User: A phenylalanine sits on one helix of this binding site, on stage V sporulation protein S from Fannyhessea vaginae. How does my antibody Fv meet it and its neighbours?

Target: MEFLKISTKSSPASIAGAIAGMVKDGVPVNLQAVGAGAVNQAIKAVAIARGFLIPVGLDISCSPTFADINIEGHDRTAIKIAVLVHHISQNTTL

Starting Fv: VH: QVQLQESGPGLVKPSQTLSLTCSFSGFSFSRSGVNVGWIRQPSGKGLEWLAHIDLFGDIYYNPSLKSRLTISKDTSKNQVSLKITSVTAADTAVYFCARLGFMPPVNIDWGQGTLVTVSS VL: DIQMTQSTSSLSASVGDRVTITCRASQDISNGLSWYQQKPGKAVKLLIYYASRLQSGVPSRFSGSGSGTDYTLTISSLQQEDFATYFCLQHHYPIYTFGQGTKLEIK

Co-folded model of the target and the binder:
């Protein structure tokens, strides 16, 4: 499984575009962020993608978990974020 | 639908300041606006990103041109403006306003482009 | 600062050829790269997003590959309508950077 790896310097708009494209293609979306700044960018990206997807009938949410990863031989704690896709119900008549 | 329209002087003399304005519709800086900025293309040459303002209000400039660029927005008018100081013939190009949102199906929504010629 | 290099500015090829165009980033851009096609007098067209994903409506002869700093656009069997200029764009970092472009010409 390949993750969208996110850093403090990542563009939230760029990540959001990748999320939206993958969601529309039915491709599983998973994010990986190490540290507070990267987590901030990841959540911003999800929020931006959600705003784009709702008008086309798709909502998204995220499920964060802790994970130990190995970066260049060193163990690090990351936040892994699974993007969950929901089709907006047609039975809602408001 | 997203529309962007550039307005500029057409002709600018060397050493003067080039001023461009983009008026856009079909989105705003509030909820649906993403990065709005400027890209240029000299005739027969490549594309060069110049600057943008993101939806959080942060400003980014092309580092090689940063000392000469100023980008600003007017959210009440849905406008973004660019100034380039001390222009030379190397600044002759078609200038595009763009929404740099990277969302499908196009990633970038382009304006029509406006030609600016720097000539004495 | 991110530099994007397309080492070939012009490439000659014939219909039916397999064509490969490369972009190299000066640092890891985490697949935040798109490929575009531009024909004279035409709007820029998105081909590949997120380094390897084919945009809907783009012919399957186009593909993207690579990771980290090295990225490749491939046209598996060149068609007459594919003669154009091809650009990469890194947009992972908010200092967005285009490659110089590769003009693909009839041999």
């Amino acid at each position: 499984m390949e993750f969208l790896k996110i850093s403090t310097k990542s563009s939230p708009a760029s990540i959001a575009g990748a999320i939206a494209g993958m969601v529309k293609d039915g491709v599983p979306v998973n994010l990986q962020a190490v540290g507070a700044g990267a987590v901030n960018q990841a959540i911003k990206a999800v929020a931006i993608a959600r705003g784009f997807l709702i008008p086309v009938g798709l909502d998204i949410s995220c499920s964060p978990t802790f994970a130990d990863i190995n970066i260049e031989g060193h163990d690090r704690t990351a936040i892994k974020i699974a993007v969950l896709v929901h089709h907006i119900s047609q039975n809602t008549t408001l | 639908q997203v529309q962007l329209q550039e307005s500029g002087p057409g002709l600018v003399k060397p050493s003067q300041t080039l001023s461009l304005t983009c008026s856009f519709s079909g989105f705003s800086f509030s909820r649906s606006g993403v990065n709005v900025g400027w890209i240029r293309q000299p005739s027969g040459k490549g594309l060069e990103w110049l600057a943008h303002i993101d939806l959080f209000g942060d400003i980014y400039y092309n580092p090689s041109l940063k000392s000469r660029l100023t980008i600003s927005k007017d959210t009440s008018k849905n406008q973004v403006s660019l100034k380039i100081t001390s222009v030379t013939a190397a600044d002759t190009a078609v200038y595009f306003c763009a929404r740099l949102g990277f969302m499908p199906p196009v990633n970038i929504d382009w304006g029509q482009g406006t030609l600016v010629t720097v000539s004495s | 600062d991110i530099q994007m290099t397309q080492s070939t500015s012009s490439l000659s090829a014939s219909v039916g050829d397999r064509v490969t165009i490369t972009c190299r980033a000066s640092q890891d851009i985490s697949n935040g790269l798109s490929w575009y096609q531009q024909k004279p007098g035409k709007a820029v067209k998105l081909l590949i997003y997120y380094a390897s994903r084919l945009q809907s409506g783009v012919p399957s002869r186009f593909s993207g590959s690579g990771s980290g700093t090295d990225y490749t656009l491939t046209i598996s069997s060149l068609q007459q309508e594919d003669f154009a200029t091809y650009f990469c764009l890194q947009h992972h970092y908010p200092i967005y950077t285009f490659g110089q472009g590769t003009k693909l010409e009839i041999k």

Expert: All structures and binding effects here are computed, not measured, with each outcome judged by how a structure prediction model rates the interface. Numbering runs sequentially along each chain.

That residue, target Phe52, lies against heavy Met103 and Pro104, while heavy Leu55 and Phe56 cover target Ile48. Light CDR3 follows the target's loop from Lys9 to Ser11 and hydrogen-bonds to its Ser14, and light CDR2 reaches target Asp25.

User: The first round is heavy Tyr60 to His, in CDR2. The tyrosine has no lasting contact with the target. What happens?

Expert: Predicted binding is far weaker. The antibody can no longer be placed reliably, so contacts offer no explanation. The tyrosine may support the loop's shape, and it stays.

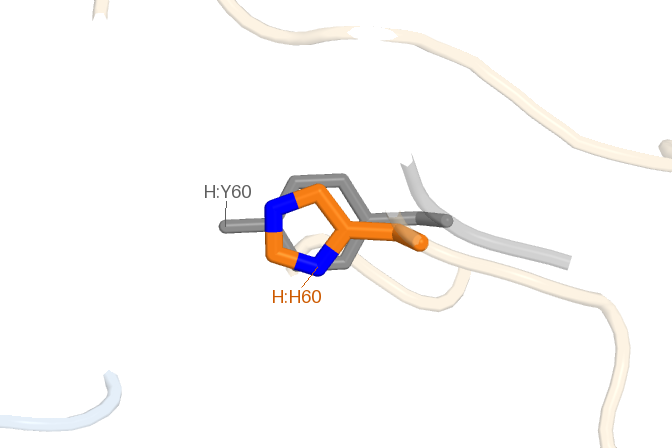
Heavy Tyr60 to His, old side chain gray and new orange, with no target residue (blue elsewhere) near enough to draw. Throughout, dashed lines are the polar contacts of just the one model drawn; only those that persist from model to model count as bonds in the text.

User: Light Arg53, in CDR2, forms a salt bridge with target Asp25 and touches target Met22 and Val27. What about light Arg53 to Lys?

Expert: The modelled interface deteriorates sharply, leaving no dependable binding arrangement. Lysine keeps the charge, so arginine's reach and flat guanidinium group probably matter. Arginine remains.

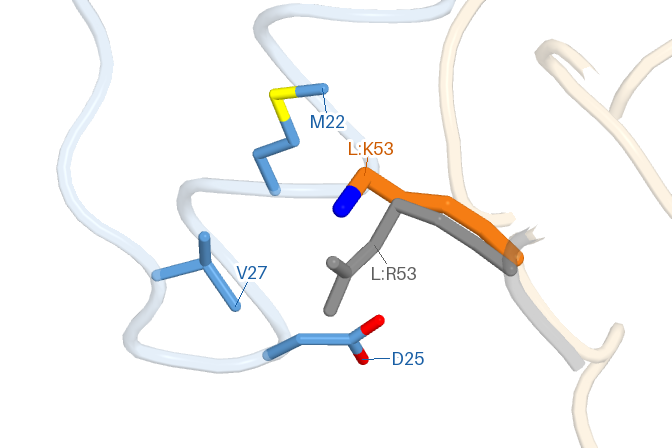
Light Arg53 to Lys, overlaid on the earlier complex beside target Met22, Asp25 and Val27.

User: And heavy Ile59 to Lys, at a CDR2 position without steady target contact?

Expert: It is inferior by the score and is dropped. Lysine finds no partner on the target. Heavy Met103 trades target Ile48 for Ala20, and heavy Pro104 leaves target Ala20 and Phe52, suggesting an indirect disturbance of heavy CDR3.

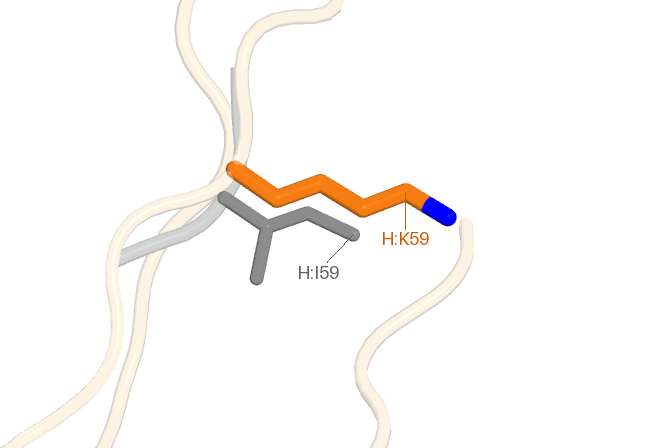
Heavy Ile59 to Lys, with no target residue in range.

User: Heavy Asn107, in CDR3, also makes no regular contact. How does heavy Asn107 to Thr fare?

Expert: Predicted binding is weaker, so asparagine stays. Threonine remains off the target, but heavy Met103 loses target Ala16 and Ile48, and light Tyr49 loses its hydrogen bond to target Gly21. The branched side chain may reshape the loop.

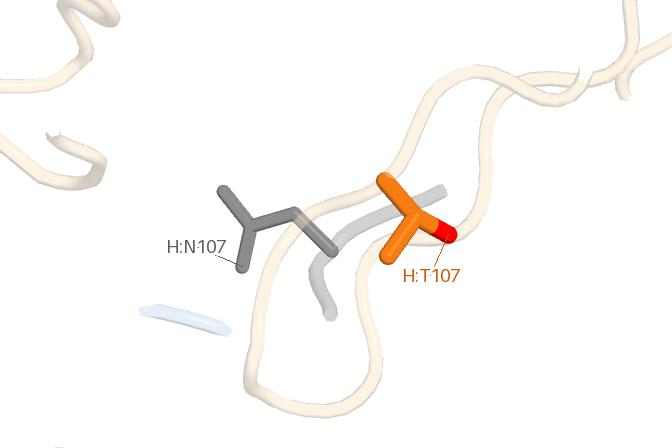
Heavy Asn107 to Thr, with no target residue nearby.

User: What of heavy Gly101 to Asp? This CDR3 glycine only grazes target Ala13.

Expert: The modelled interface improves, making this the best design so far. Aspartate has no steady target contact, but heavy Phe102 gains target Ala13, heavy Pro104 gains target Gly17, and light Tyr50 hydrogen-bonds to the backbone of target Ser14. Replacing flexible glycine may settle the loop. The contacts lost in the previous round vanish here too, so they hardly explain that result alone.

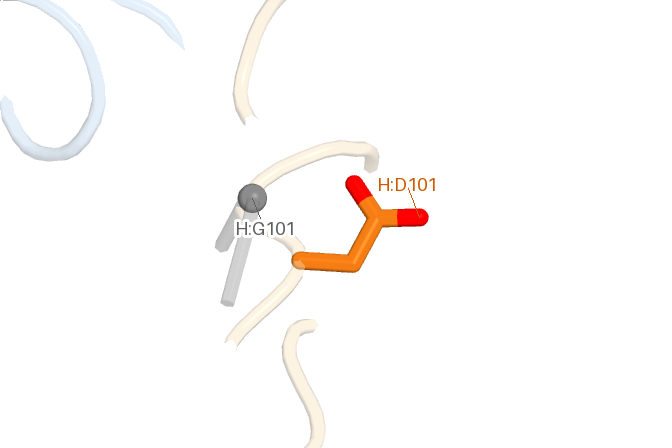
Heavy Gly101 to Asp, with no target residue close enough to show.

User: Light His92, in CDR3, hydrogen-bonds to target Ser10, touches target Ile15 and pairs backbones with target Ser11. What does light His92 to Phe do?

Expert: Predicted binding is weaker than for the best design so far. Phenylalanine preserves the packing and backbone pairing but loses the hydrogen bond to target Ser10, the likely cost. Histidine is retained.

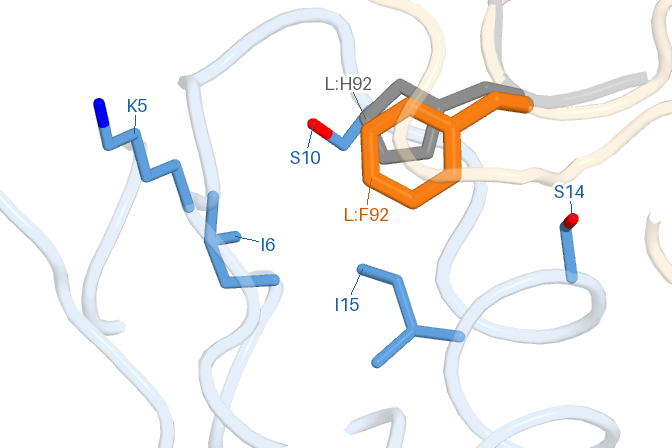
Light His92 to Phe, with target Ser10, Ser14 and Ile15.

User: Take heavy Phe56 to Ile with heavy Phe102 to Gln. The former ring touches target Pro12, Lys44 and Ile48, the latter target Ala13, Ser14 and Phe52.

Expert: The pair is far inferior by the score and is discarded. Isoleucine makes no lasting contact, and glutamine keeps target Ala13 and Ser14 but loses Phe52. Heavy Leu55 also leaves target Ile48, and light Tyr96 loses its hydrogen bond to target Ser11. Lost aromatic packing is a plausible cause, though neither mutation is isolated.

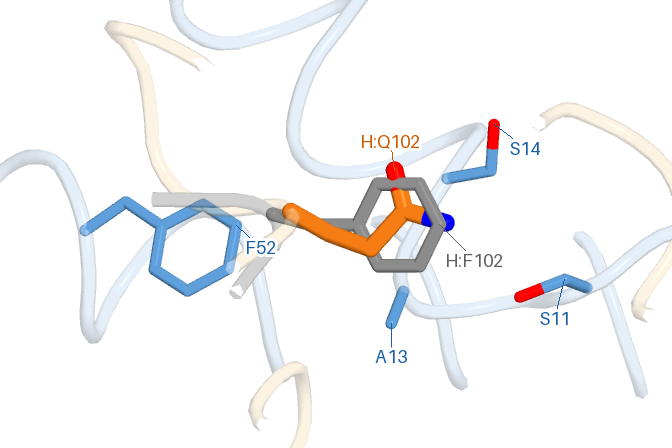
Heavy Phe102 to Gln, with target Ser11, Ala13, Ser14 and Phe52.

User: How about heavy Gly33 to Arg with heavy Phe56 to Gly? That removes the same CDR2 ring and replaces a CDR1 glycine that brushes target Ala13, Ile48 and Phe52.

Expert: Predicted binding is much weaker, and neither is kept. Arginine reaches target Phe52, but heavy positions 55 and 56 both let go of target Ile48. Uncovering that hydrophobic residue probably hurts, though arginine could also crowd the site.

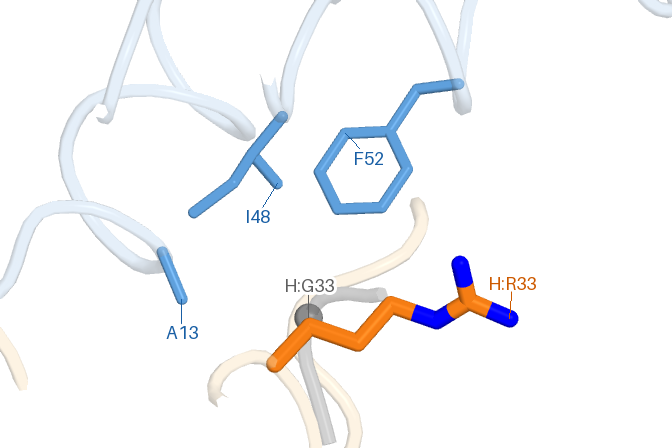
Heavy Gly33 to Arg, with target Ala13, Ile48 and Phe52.

User: Heavy Leu55 rests against target Ile48. What follows from heavy Leu55 to Met?

Expert: It is superior by the score and carries forward. Methionine touches the same residue, so the contacts do not explain the gain. Its flexible, unbranched chain may fit more closely.

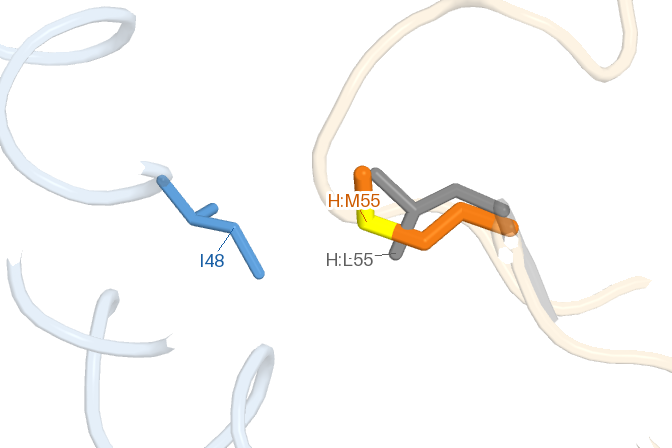
Heavy Leu55 to Met, beside target Ile48.

User: Now heavy Phe56 to Tyr with heavy Phe102 to Thr, where the rings still cover the patches around target Ile48 and Phe52, respectively?

Expert: The modelled interface deteriorates severely, with no trustworthy placement of the antibody. Threonine may be too small, or tyrosine's hydroxyl awkward to bury, but the effects cannot be separated. Both phenylalanines stay.

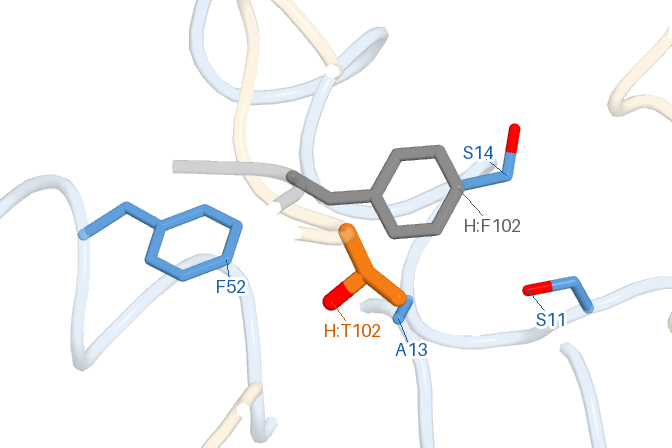
Heavy Phe102 to Thr, overlaid on the earlier complex beside target Ala13, Ser14 and Phe52.

User: What about light Ser30 to Ile with light Pro94 to Asn? The CDR1 serine hydrogen-bonds to the backbone of target Lys5, and the CDR3 proline touches target Ser11.

Expert: Predicted binding is stronger, and both join the best design so far. Isoleucine lies against target Leu4 and Lys5. Asparagine keeps target Ser11 and pairs backbones with target Lys9, although light Tyr93 loses target Ser10. The gain could reflect hydrophobic packing, the backbone NH that proline lacks, or both.

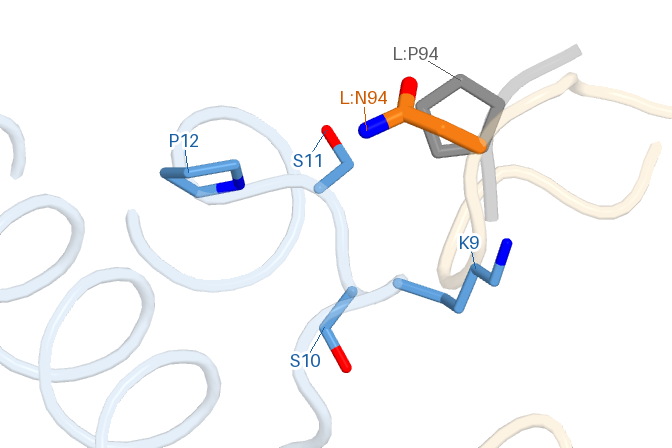
Light Pro94 to Asn, along target Lys9 through Pro12.

User: And heavy Phe56 to Trp with light Asn94 to Tyr? The ring now touches target Lys44 and Ile48, the asparagine target Lys9 and Ser11.

Expert: Predicted binding is about the same, so neither is adopted. Both preserve the old contacts and add target Pro12, with tyrosine also reaching target Ser10. Larger rings seem tolerated, although opposing effects could cancel.

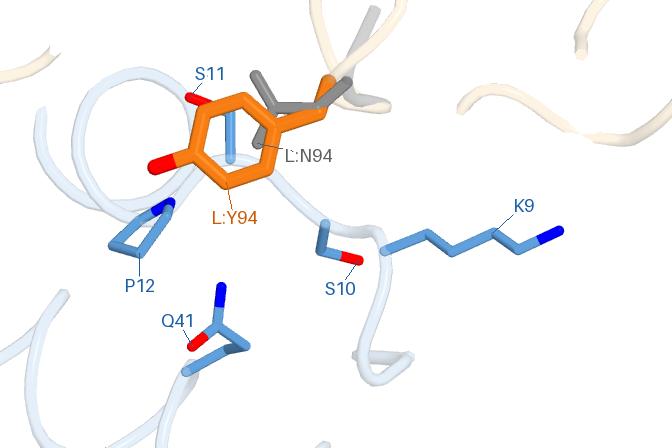
Light Asn94 to Tyr, with target Lys9 through Pro12 and Gln41.

User: Consider heavy Ser32 to Pro with heavy Pro105 to Ser. The CDR1 serine skims target Phe52, while the CDR3 proline has no steady contact.

Expert: Together they improve the modelled interface, and both are kept. The new proline sits against target Gly51 and Phe52, the new serine stays off the target, and heavy Pro104 releases target Gly17 and Ala20. Proline's packing may help, but so might a more flexible CDR3.

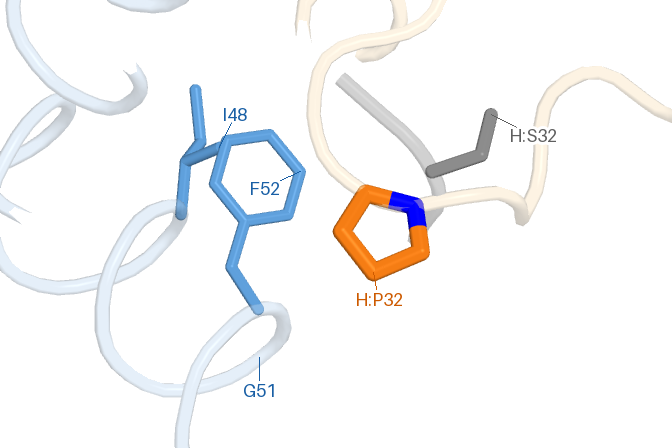
Heavy Ser32 to Pro, with target Ile48, Gly51 and Phe52.

User: What comes of heavy Val36 to Leu with heavy Met103 to Arg? The CDR1 valine has no regular target contact, and the methionine touches target Phe52.

Expert: The pair is roughly level by the score and is set aside. Leucine stays off the target. Arginine keeps target Phe52 and hydrogen-bonds to the backbone of target Gly51, with no evident net benefit.

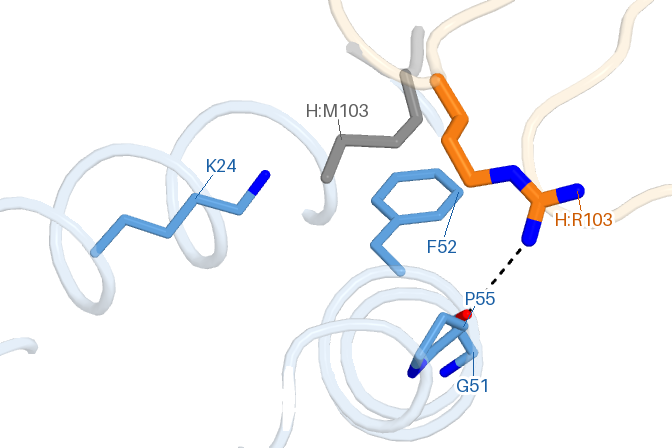
Heavy Met103 to Arg, with target Lys24, Gly51, Phe52 and Pro55.

User: And heavy Met103 to Arg alone, at that same contact with target Phe52?

Expert: Predicted binding is essentially unchanged, so methionine stays. Arginine again lies on the ring, now without the bond to target Gly51, while light His92 gains a hydrogen bond to the backbone of target Lys5. Either long side chain apparently supplies the packing.

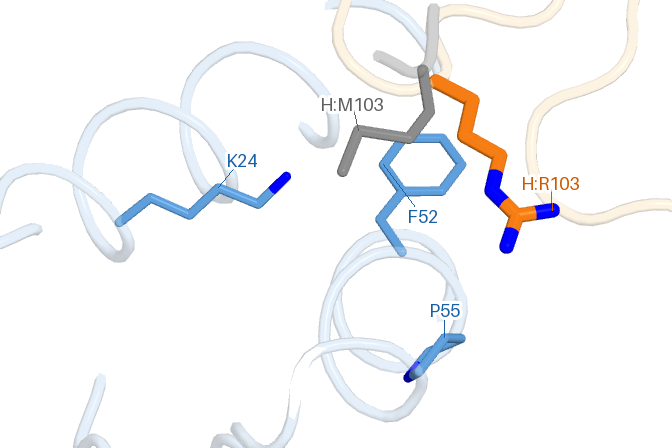
Heavy Met103 to Arg, with target Lys24, Phe52 and Pro55.

User: Which design is best overall?

Expert: The one combining heavy Ser32 to Pro, Leu55 to Met, Gly101 to Asp and Pro105 to Ser with light Ser30 to Ile and Pro94 to Asn. Its interface is confidently modelled, and predicted binding is far stronger than at the start.

Final Fv: VH: QVQLQESGPGLVKPSQTLSLTCSFSGFSFSRPGVNVGWIRQPSGKGLEWLAHIDMFGDIYYNPSLKSRLTISKDTSKNQVSLKITSVTAADTAVYFCARLDFMPSVNIDWGQGTLVTVSS VL: DIQMTQSTSSLSASVGDRVTITCRASQDIINGLSWYQQKPGKAVKLLIYYASRLQSGVPSRFSGSGSGTDYTLTISSLQQEDFATYFCLQHHYNIYTFGQGTKLEIK

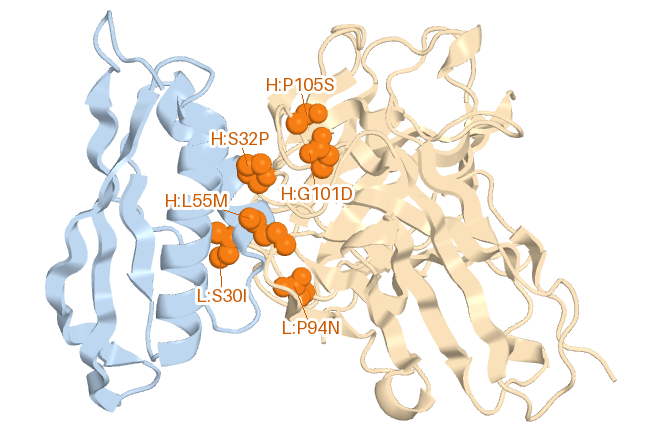
The final complex, target pale blue and antibody pale orange, with mutated side chains as orange spheres.

User: What does this target want from a binder?

Expert: The predictions favor hydrophobic cover for target Ile48, from heavy Met55 and Phe56, and for target Phe52, from heavy Pro32, Phe102 and a long side chain at 103. Salt bridges join heavy Asp58 to target Lys44 and light Arg53 to target Asp25, while heavy Asp101 seems to help indirectly.

Along target Lys9 to Ser14, they favor hydrogen bonds from light Tyr50, His91, His92, Tyr96 and the backbone at light 94, with light Ile30 covering nearby target Leu4.

They argue against lysine at light 53, phenylalanine at light 92, and replacing heavy Phe56 and Phe102 together. Shrinking heavy Phe56 also looks risky, though it is only tested alongside other mutations. Heavy Ile59, Tyr60 and Asn107 deserve caution too, since the mutations tried there weaken predicted binding even though these residues make no steady target contact.